# A nanobody against BEN domain-containing protein 5-like

Our target is BEN domain-containing protein 5-like, from Rhipicephalinae.

Target sequence: MAPHSGPSKDSLFVKDLLLGIWPKDQLKNRSLQGKRCPRFPDRPAKAPLTPWKVEVMRDCYRRRLQRQGIPETLMPAALKQLNHFVVEKLADLERLAKR

Starting nanobody, numbered sequentially along the chain: QVQLVESGGGLVQAGGSLRLSCAVSGRISSIFAMGWFRQAPGKEREFVATILIRYGTTLYADSVKGRFTISRDTAKNMVFLQMNSLKIEDTALYYCAVLKYLPDPGKIYDSDIAYWGQGTQVTVSS

Predicted complex (target, then binder):
Amino acid sequence: MAPHSGPSKDSLFVKDLLLGIWPKDQLKNRSLQGKRCPRFPDRPAKAPLTPWKVEVMRDCYRRRLQRQGIPETLMPAALKQLNHFVVEKLADLERLAKR
Amino acid sequence: QVQLVESGGGLVQAGGSLRLSCAVSGRISSIFAMGWFRQAPGKEREFVATILIRYGTTLYADSVKGRFTISRDTAKNMVFLQMNSLKIEDTALYYCAVLKYLPDPGKIYDSDIAYWGQGTQVTVSS
């Protein structure tokens, strides 16, 4: 329910959202934007996360930032951090799946 | 086990309004997301609206955006669908559902839904 006991981190909030919106199996071999990996150009690009679900996740994160008192003039910059957290979680899931 | 009971359906003239209610036997504060779906005769069930209970975030099918509003009352364990500016095309059996995960666009998988309601009929006449 709450991400953690004591102060919540934005990163963990986003990572919990990912697992609530998508089944874990649907996060395997996915990327945020669907771009090919330049390091392995002979591999197909990973399928992007479903765009309208990404927008739901963005809205959840926006609402969290609003409750934290982030001014609307700063909201676009604060929302950019969402992409970083998503990429981190997708990478974590890839590492765990290789075990 | 969660039970869902829809109500508020009926016959309404085009341009009119209806409010659907969904009573939940369990506590909705423990539910990630709930939604409304509909099925017209001879068609597949389609997504209408969802609300992420804890977050208050809502999502709508393009066909109902601006006309329908999903909301919740966690104290009463209820979810609502306010339907305004109704069209003949909105005629369908409307289902409340508890979601495990958000459905993909254009396709509802059984694995996305934890529980379905029985449905309430909405009929829009000219």

No experiment stands behind these structures or binding outcomes; all are predictions.

## Contacts across the three loops

We begin with p.Tyr55Arg + p.Tyr101Phe. The binder's Tyr55, in CDR2, rests against the target's Phe13, Leu17 and Cys60, while its Tyr101, in CDR3, meets Ile21, Trp22 and Pro23. Predicted affinity goes down. No reliable binding pose emerges, and this trial cannot tell us which mutation is responsible.

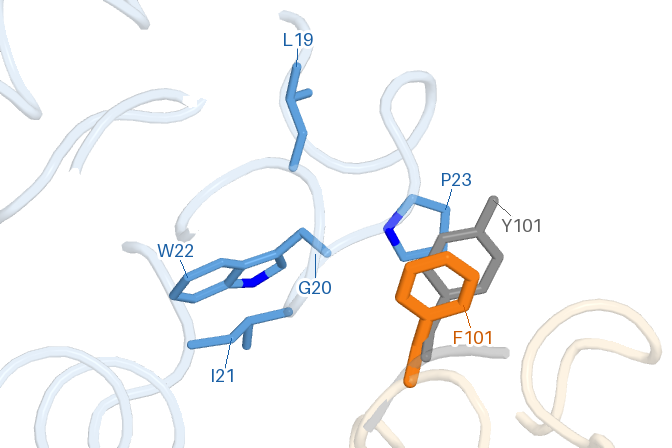
Here is p.Tyr101Phe near Ile21, Trp22 and Pro23, with the old side chain gray, the new one orange and target residues blue. Each close-up shows one of several predicted models, with close polar atoms joined by dashes; the text follows the consensus of the predictions, so the two can differ.

Next, p.Asp104Ser removes a CDR3 carboxylate that forms a salt bridge with the target's Lys53. From what the model says, this likely has little effect on binding. Serine only grazes Lys53, while the binder's Leu102 picks up the target's Trp52. The salt bridge seems dispensable, and we stay with the starting design.

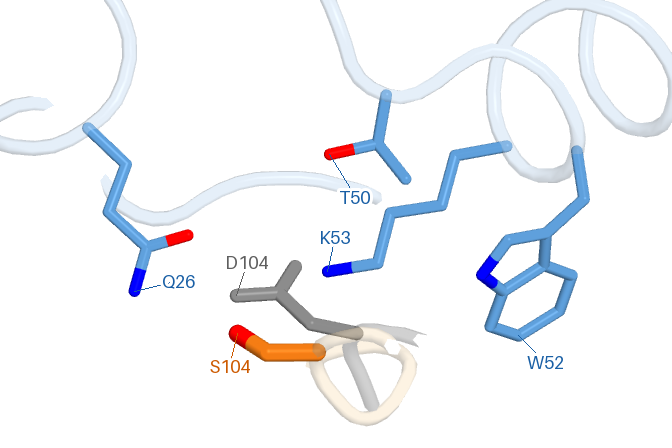
We see p.Asp104Ser beside the target's Trp52 and Lys53.

Over in CDR1, p.Ser29Lys replaces a serine with no steady target contact. With this mutation, binding is predicted to go up. Lysine has no steady partner either. Elsewhere, the binder's Tyr55 gains the target's Pro3, while its Leu52 and Thr57 lose some packing. These contacts don't explain the gain, but Lys29 joins the best design so far.

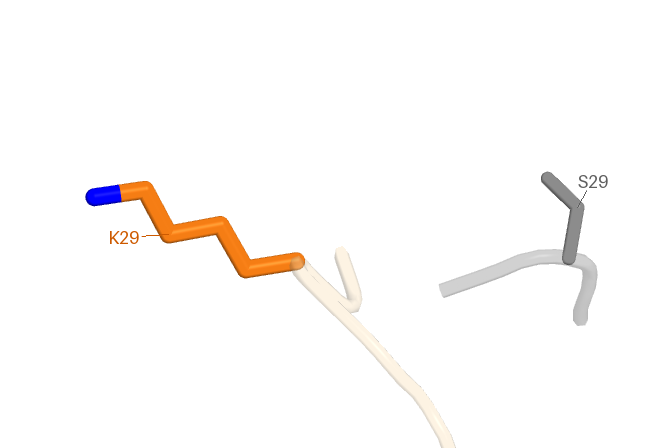
For p.Ser29Lys, the old binder is laid onto the new pose, with no target residue close enough to draw.

Now consider p.Leu102Tyr in CDR3. The leucine nestles against the target's Ile21, Lys53 and Val56, and its backbone hydrogen-bonds to Ile21's backbone and to Lys53. The variant's predicted affinity decreases sharply, and the model cannot place it with confidence. A bulky ring probably does not fit where the two chains come this close.

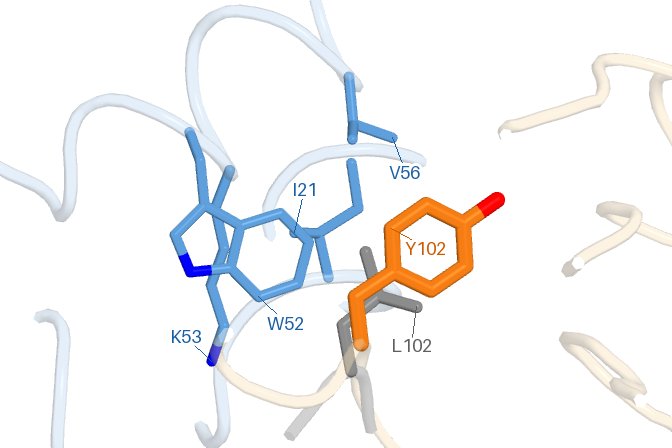
This is p.Leu102Tyr among the target's Ile21, Trp52, Lys53 and Val56.

## CDR2 and the neighboring CDR3 contacts

With p.Leu52Asp, we change a CDR2 leucine that only brushes the target's Val56 and Cys60. The model expects binding to fall steeply, and offers no trustworthy pose. Even a light contact can matter: a charge may be costly beside this nonpolar surface, or leucine may support the loop's shape.

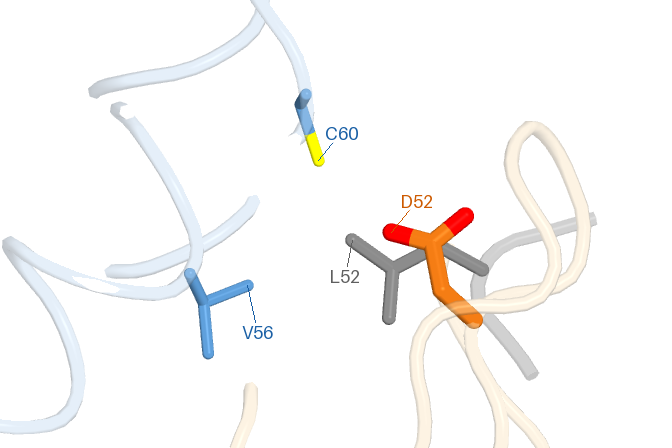
The view shows p.Leu52Asp near the target's Val56 and Cys60.

Back at binder position 55, we have p.Tyr55Asp. In the best design so far, this tyrosine lies against the target's Pro3, Phe13, Leu17 and Cys60 and hydrogen-bonds to Asp16. Predicted affinity goes down, with no dependable pose. Aspartate gives up the ring and would bring a negative charge toward Asp16, both plausible penalties.

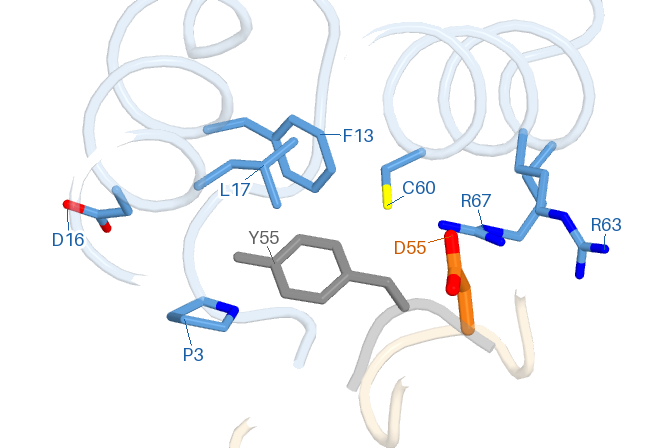
Here p.Tyr55Asp appears with the target's Phe13, Asp16, Leu17 and Cys60.

What about the opposite charge, p.Tyr55Arg alone, replacing those same tyrosine contacts? The model says it likely diminishes binding greatly. Again the pose is uncertain. Arginine could in principle pair with the target's Asp16, but a long, charged chain seems a poor substitute for a ring on this largely hydrophobic patch.

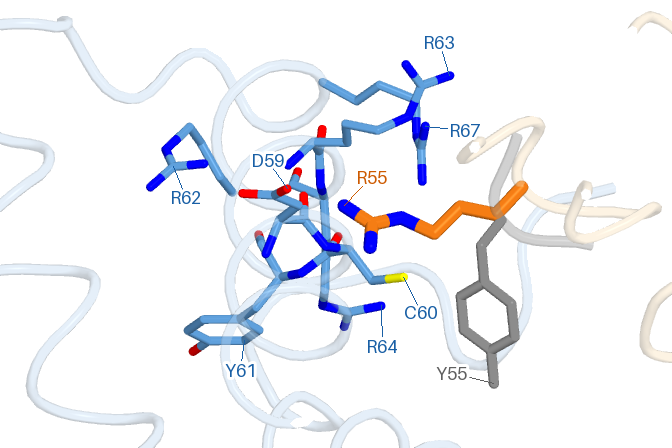
The p.Tyr55Arg variant is laid onto the earlier pose, near the target's Asp59, Cys60, Arg63 and Arg67.

Then p.Leu102Gly removes the side chain that sits against the target's Ile21, Lys53 and Val56. If we apply it, binding is expected to go down. The model finds no convincing pose. Glycine can still make backbone hydrogen bonds, so the loss suggests that leucine's packing, or its restraint on the loop, matters too.

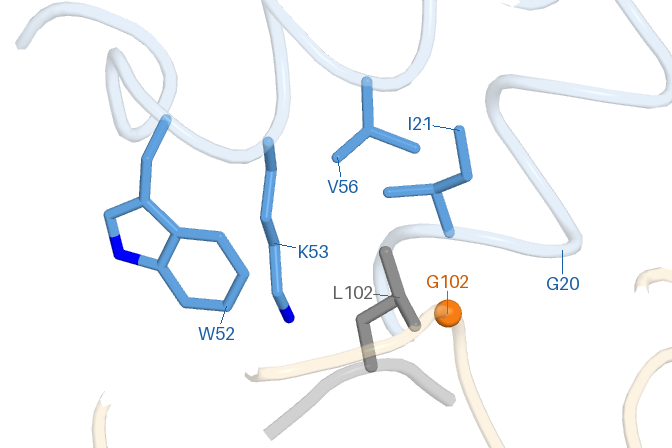
We see p.Leu102Gly with the target's Ile21, Lys53 and Val56.

Similarly, p.Tyr55Gly takes away the ring that covers the target's Phe13, Leu17 and Cys60 and bonds to Asp16. The variant's computed affinity decreases, and its placement is unreliable. No charge is added here, so losing the tyrosine seems harmful in itself.

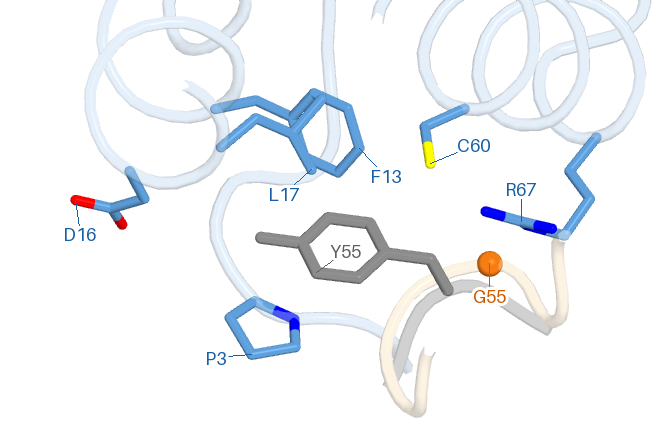
This shows p.Tyr55Gly facing the target's Phe13, Asp16, Leu17 and Cys60.

With p.Asp104Asn, a neutral amide replaces the binder's salt-bridge partner for the target's Lys53. The model expects binding to hold. Asparagine just skims Trp52 and Lys53, and the binder's Leu102 again gains Trp52. As with serine, the charge appears optional. We keep aspartate.

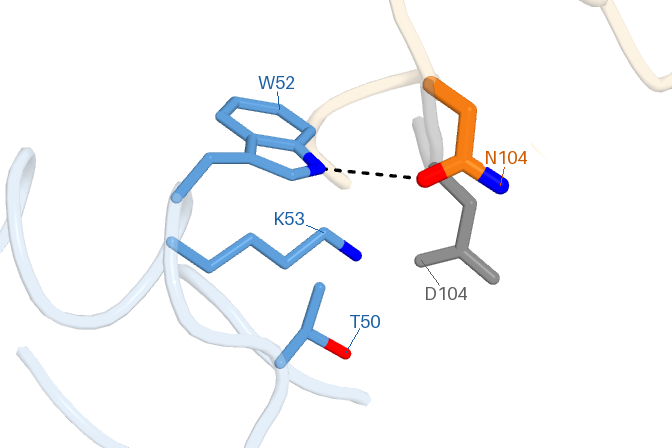
Here is p.Asp104Asn near the target's Thr50, Trp52 and Lys53.

Next, p.Tyr55Phe removes only the hydroxyl from the binder's tyrosine, which touches the target's Pro3, Phe13, Leu17 and Cys60 and bonds to Asp16. Predicted affinity goes down. Phenylalanine keeps Phe13, Leu17 and Cys60 but loses Pro3 and the hydrogen bond, and the binder's Thr57 slips off Cys60. We can infer that this site prefers a ring with a polar group.

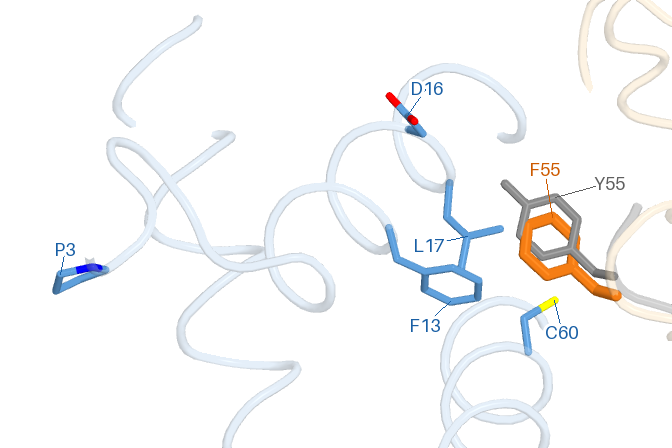
The view shows p.Tyr55Phe with the target's Pro3, Phe13, Asp16, Leu17 and Cys60.

Now take p.Thr57Glu + p.Leu102Tyr. The binder's Thr57, in CDR2, touches the target's Cys60, and Leu102 sits against Ile21, Lys53 and Val56. According to the model, the pair likely diminishes binding. No credible pose results. Tyr102 was damaging alone, so we learn little about glutamate.

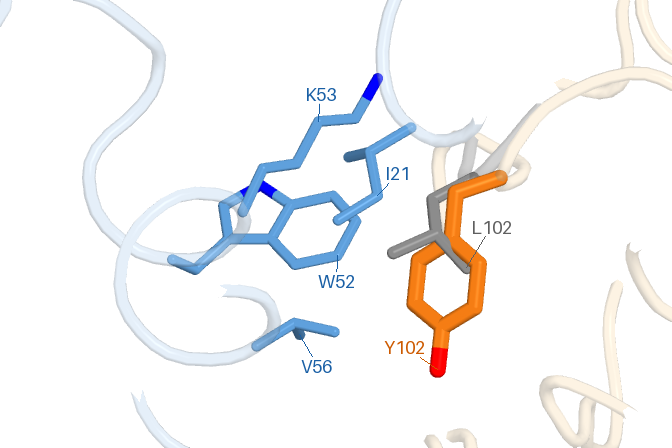
From this pair, p.Leu102Tyr is drawn with the target's Ile21, Trp52, Lys53 and Val56.

## Around the target's Trp52, Cys60 and Trp22

In CDR3, p.Pro105Arg replaces a proline resting on the target's Trp52. If we make this mutation, binding is predicted to stay about flat. Arginine also lies against Trp52, and the binder's Leu102 gains that contact too. Arginine's hydrocarbon stem may stand in for the proline ring. The best design so far is unchanged.

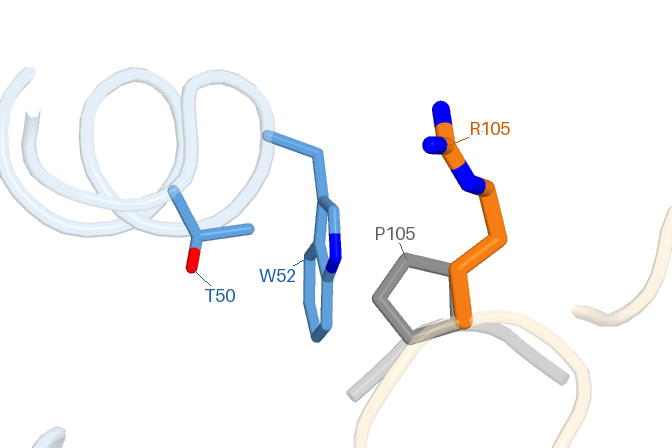
We see p.Pro105Arg beside the target's Thr50 and Trp52.

With p.Thr57Val, a methyl replaces the hydroxyl of the binder's threonine, which touches the target's Cys60. The variant's predicted affinity is roughly maintained. Valine reaches Asp59, Cys60 and Arg63, and the binder's Leu52 regains Val56, but its Tyr55 loses Pro3. Either small branched residue seems to serve, and threonine stays.

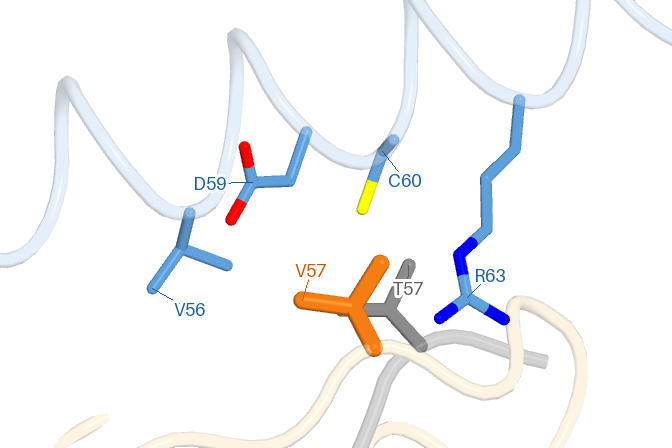
Here p.Thr57Val sits near the target's Asp59, Cys60 and Arg63.

Then p.Tyr101Trp enlarges the CDR3 ring that meets the target's Ile21, Trp22 and Pro23. The model expects binding to rise. Tryptophan keeps Trp22 and Pro23, though not Ile21. The binder's Leu102 gains the target's Trp52, and its Asp104 loses the salt bridge to Lys53. The broader ring may suit the Trp22 and Pro23 loop better, and we carry Trp101 forward.

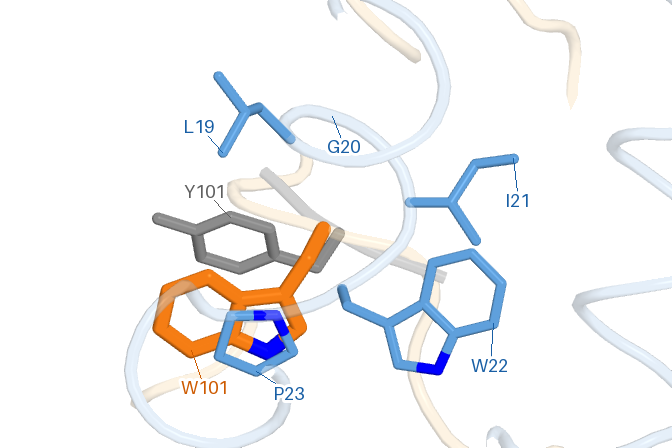
This is p.Tyr101Trp alongside the target's Ile21, Trp22 and Pro23.

## The helical face around the target's Asp16 and Ile21

Our next trial is p.Tyr55His + p.Pro103Val. In the best design so far, the binder's Tyr55 now contacts the target's Phe13, Leu17 and Cys60 without a hydrogen bond to Asp16, and Pro103 in CDR3 grazes Trp52. Predicted affinity goes up. Histidine keeps that packing and hydrogen-bonds to Asp16, while valine still only grazes Trp52. This fits a preference for a polar ring, but neither mutation is tried alone, so we cannot assign the credit. Both are carried forward.

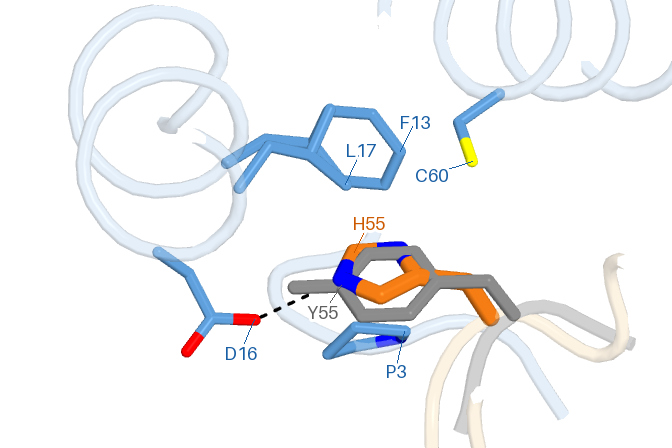
From this pair, p.Tyr55His is shown with the target's Phe13, Asp16, Leu17 and Cys60.

With p.Leu102Ser, a small polar residue replaces the binder's leucine, now against the target's Ile21, Trp52, Lys53 and Val56. From what the model says, this likely weakens binding drastically. No secure pose remains. Together with glycine and tyrosine, serine suggests that the site needs a hydrophobic side chain of about leucine's size.

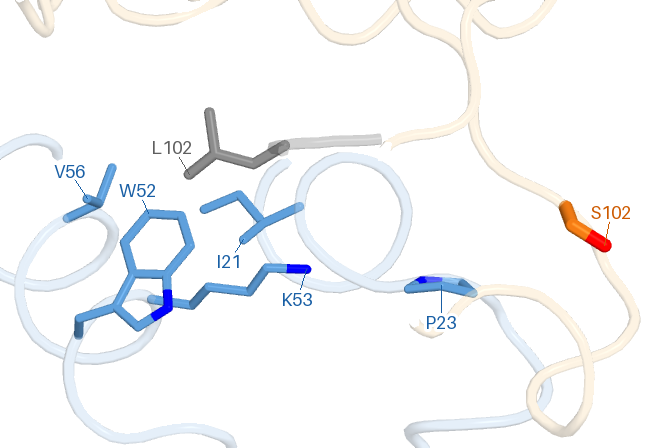
The p.Leu102Ser variant is laid onto the earlier pose, near the target's Ile21, Trp52, Lys53 and Val56.

Now consider p.Phe32Tyr + p.Asp104Phe. The binder's Phe32, in CDR1, lies on the target's Asp16, Leu17, Gly20 and Ile21, while Asp104 only brushes Trp52. If both are applied, binding is predicted to drop sharply. The model cannot settle on a pose. The added hydroxyl may crowd the helix, or the new ring may disturb CDR3; we cannot separate the two.

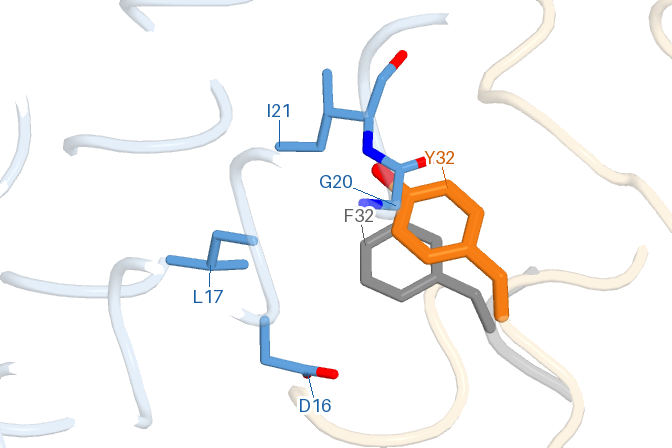
With the variant laid onto the earlier pose, p.Phe32Tyr appears beside the target's Asp16, Leu17, Gly20 and Ile21.

## What this target wants from a binder

The best design overall carries p.Ser29Lys + p.Tyr55His + p.Tyr101Trp + p.Pro103Val. It is predicted to bind far better than the starting nanobody, with moderate confidence in the modelled interface.

Final sequence: QVQLVESGGGLVQAGGSLRLSCAVSGRIKSIFAMGWFRQAPGKEREFVATILIRHGTTLYADSVKGRFTISRDTAKNMVFLQMNSLKIEDTALYYCAVLKWLVDPGKIYDSDIAYWGQGTQVTVSS

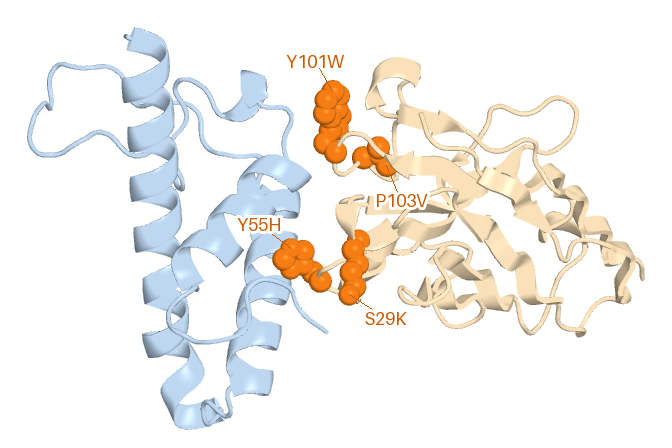
The whole final complex shows the target pale blue, the binder pale orange and side chains that differ from the start as orange spheres.

The predictions favor leucine at binder position 102, set among the target's Ile21, Trp52, Lys53 and Val56 with its backbone hydrogen bonds intact. At 55, they favor a polar ring that covers Phe13, Leu17 and Cys60 and can bond to Asp16, with histidine arriving alongside Val103. At 101, they favor tryptophan against Trp22 and Pro23. The binder's Phe32 on the Gly20 helix and its Arg54 salt bridge to Asp16 also feature, though neither is tested alone. Lys29 helps for no visible reason.

There is some freedom in the binder: valine at 57, serine or asparagine at 104, and arginine at 105 make little predicted difference. The predictions argue against aspartate at 52, against arginine, aspartate, glycine or phenylalanine at 55, against Tyr32 combined with Phe104, and against replacing Leu102 with anything much smaller or bulkier.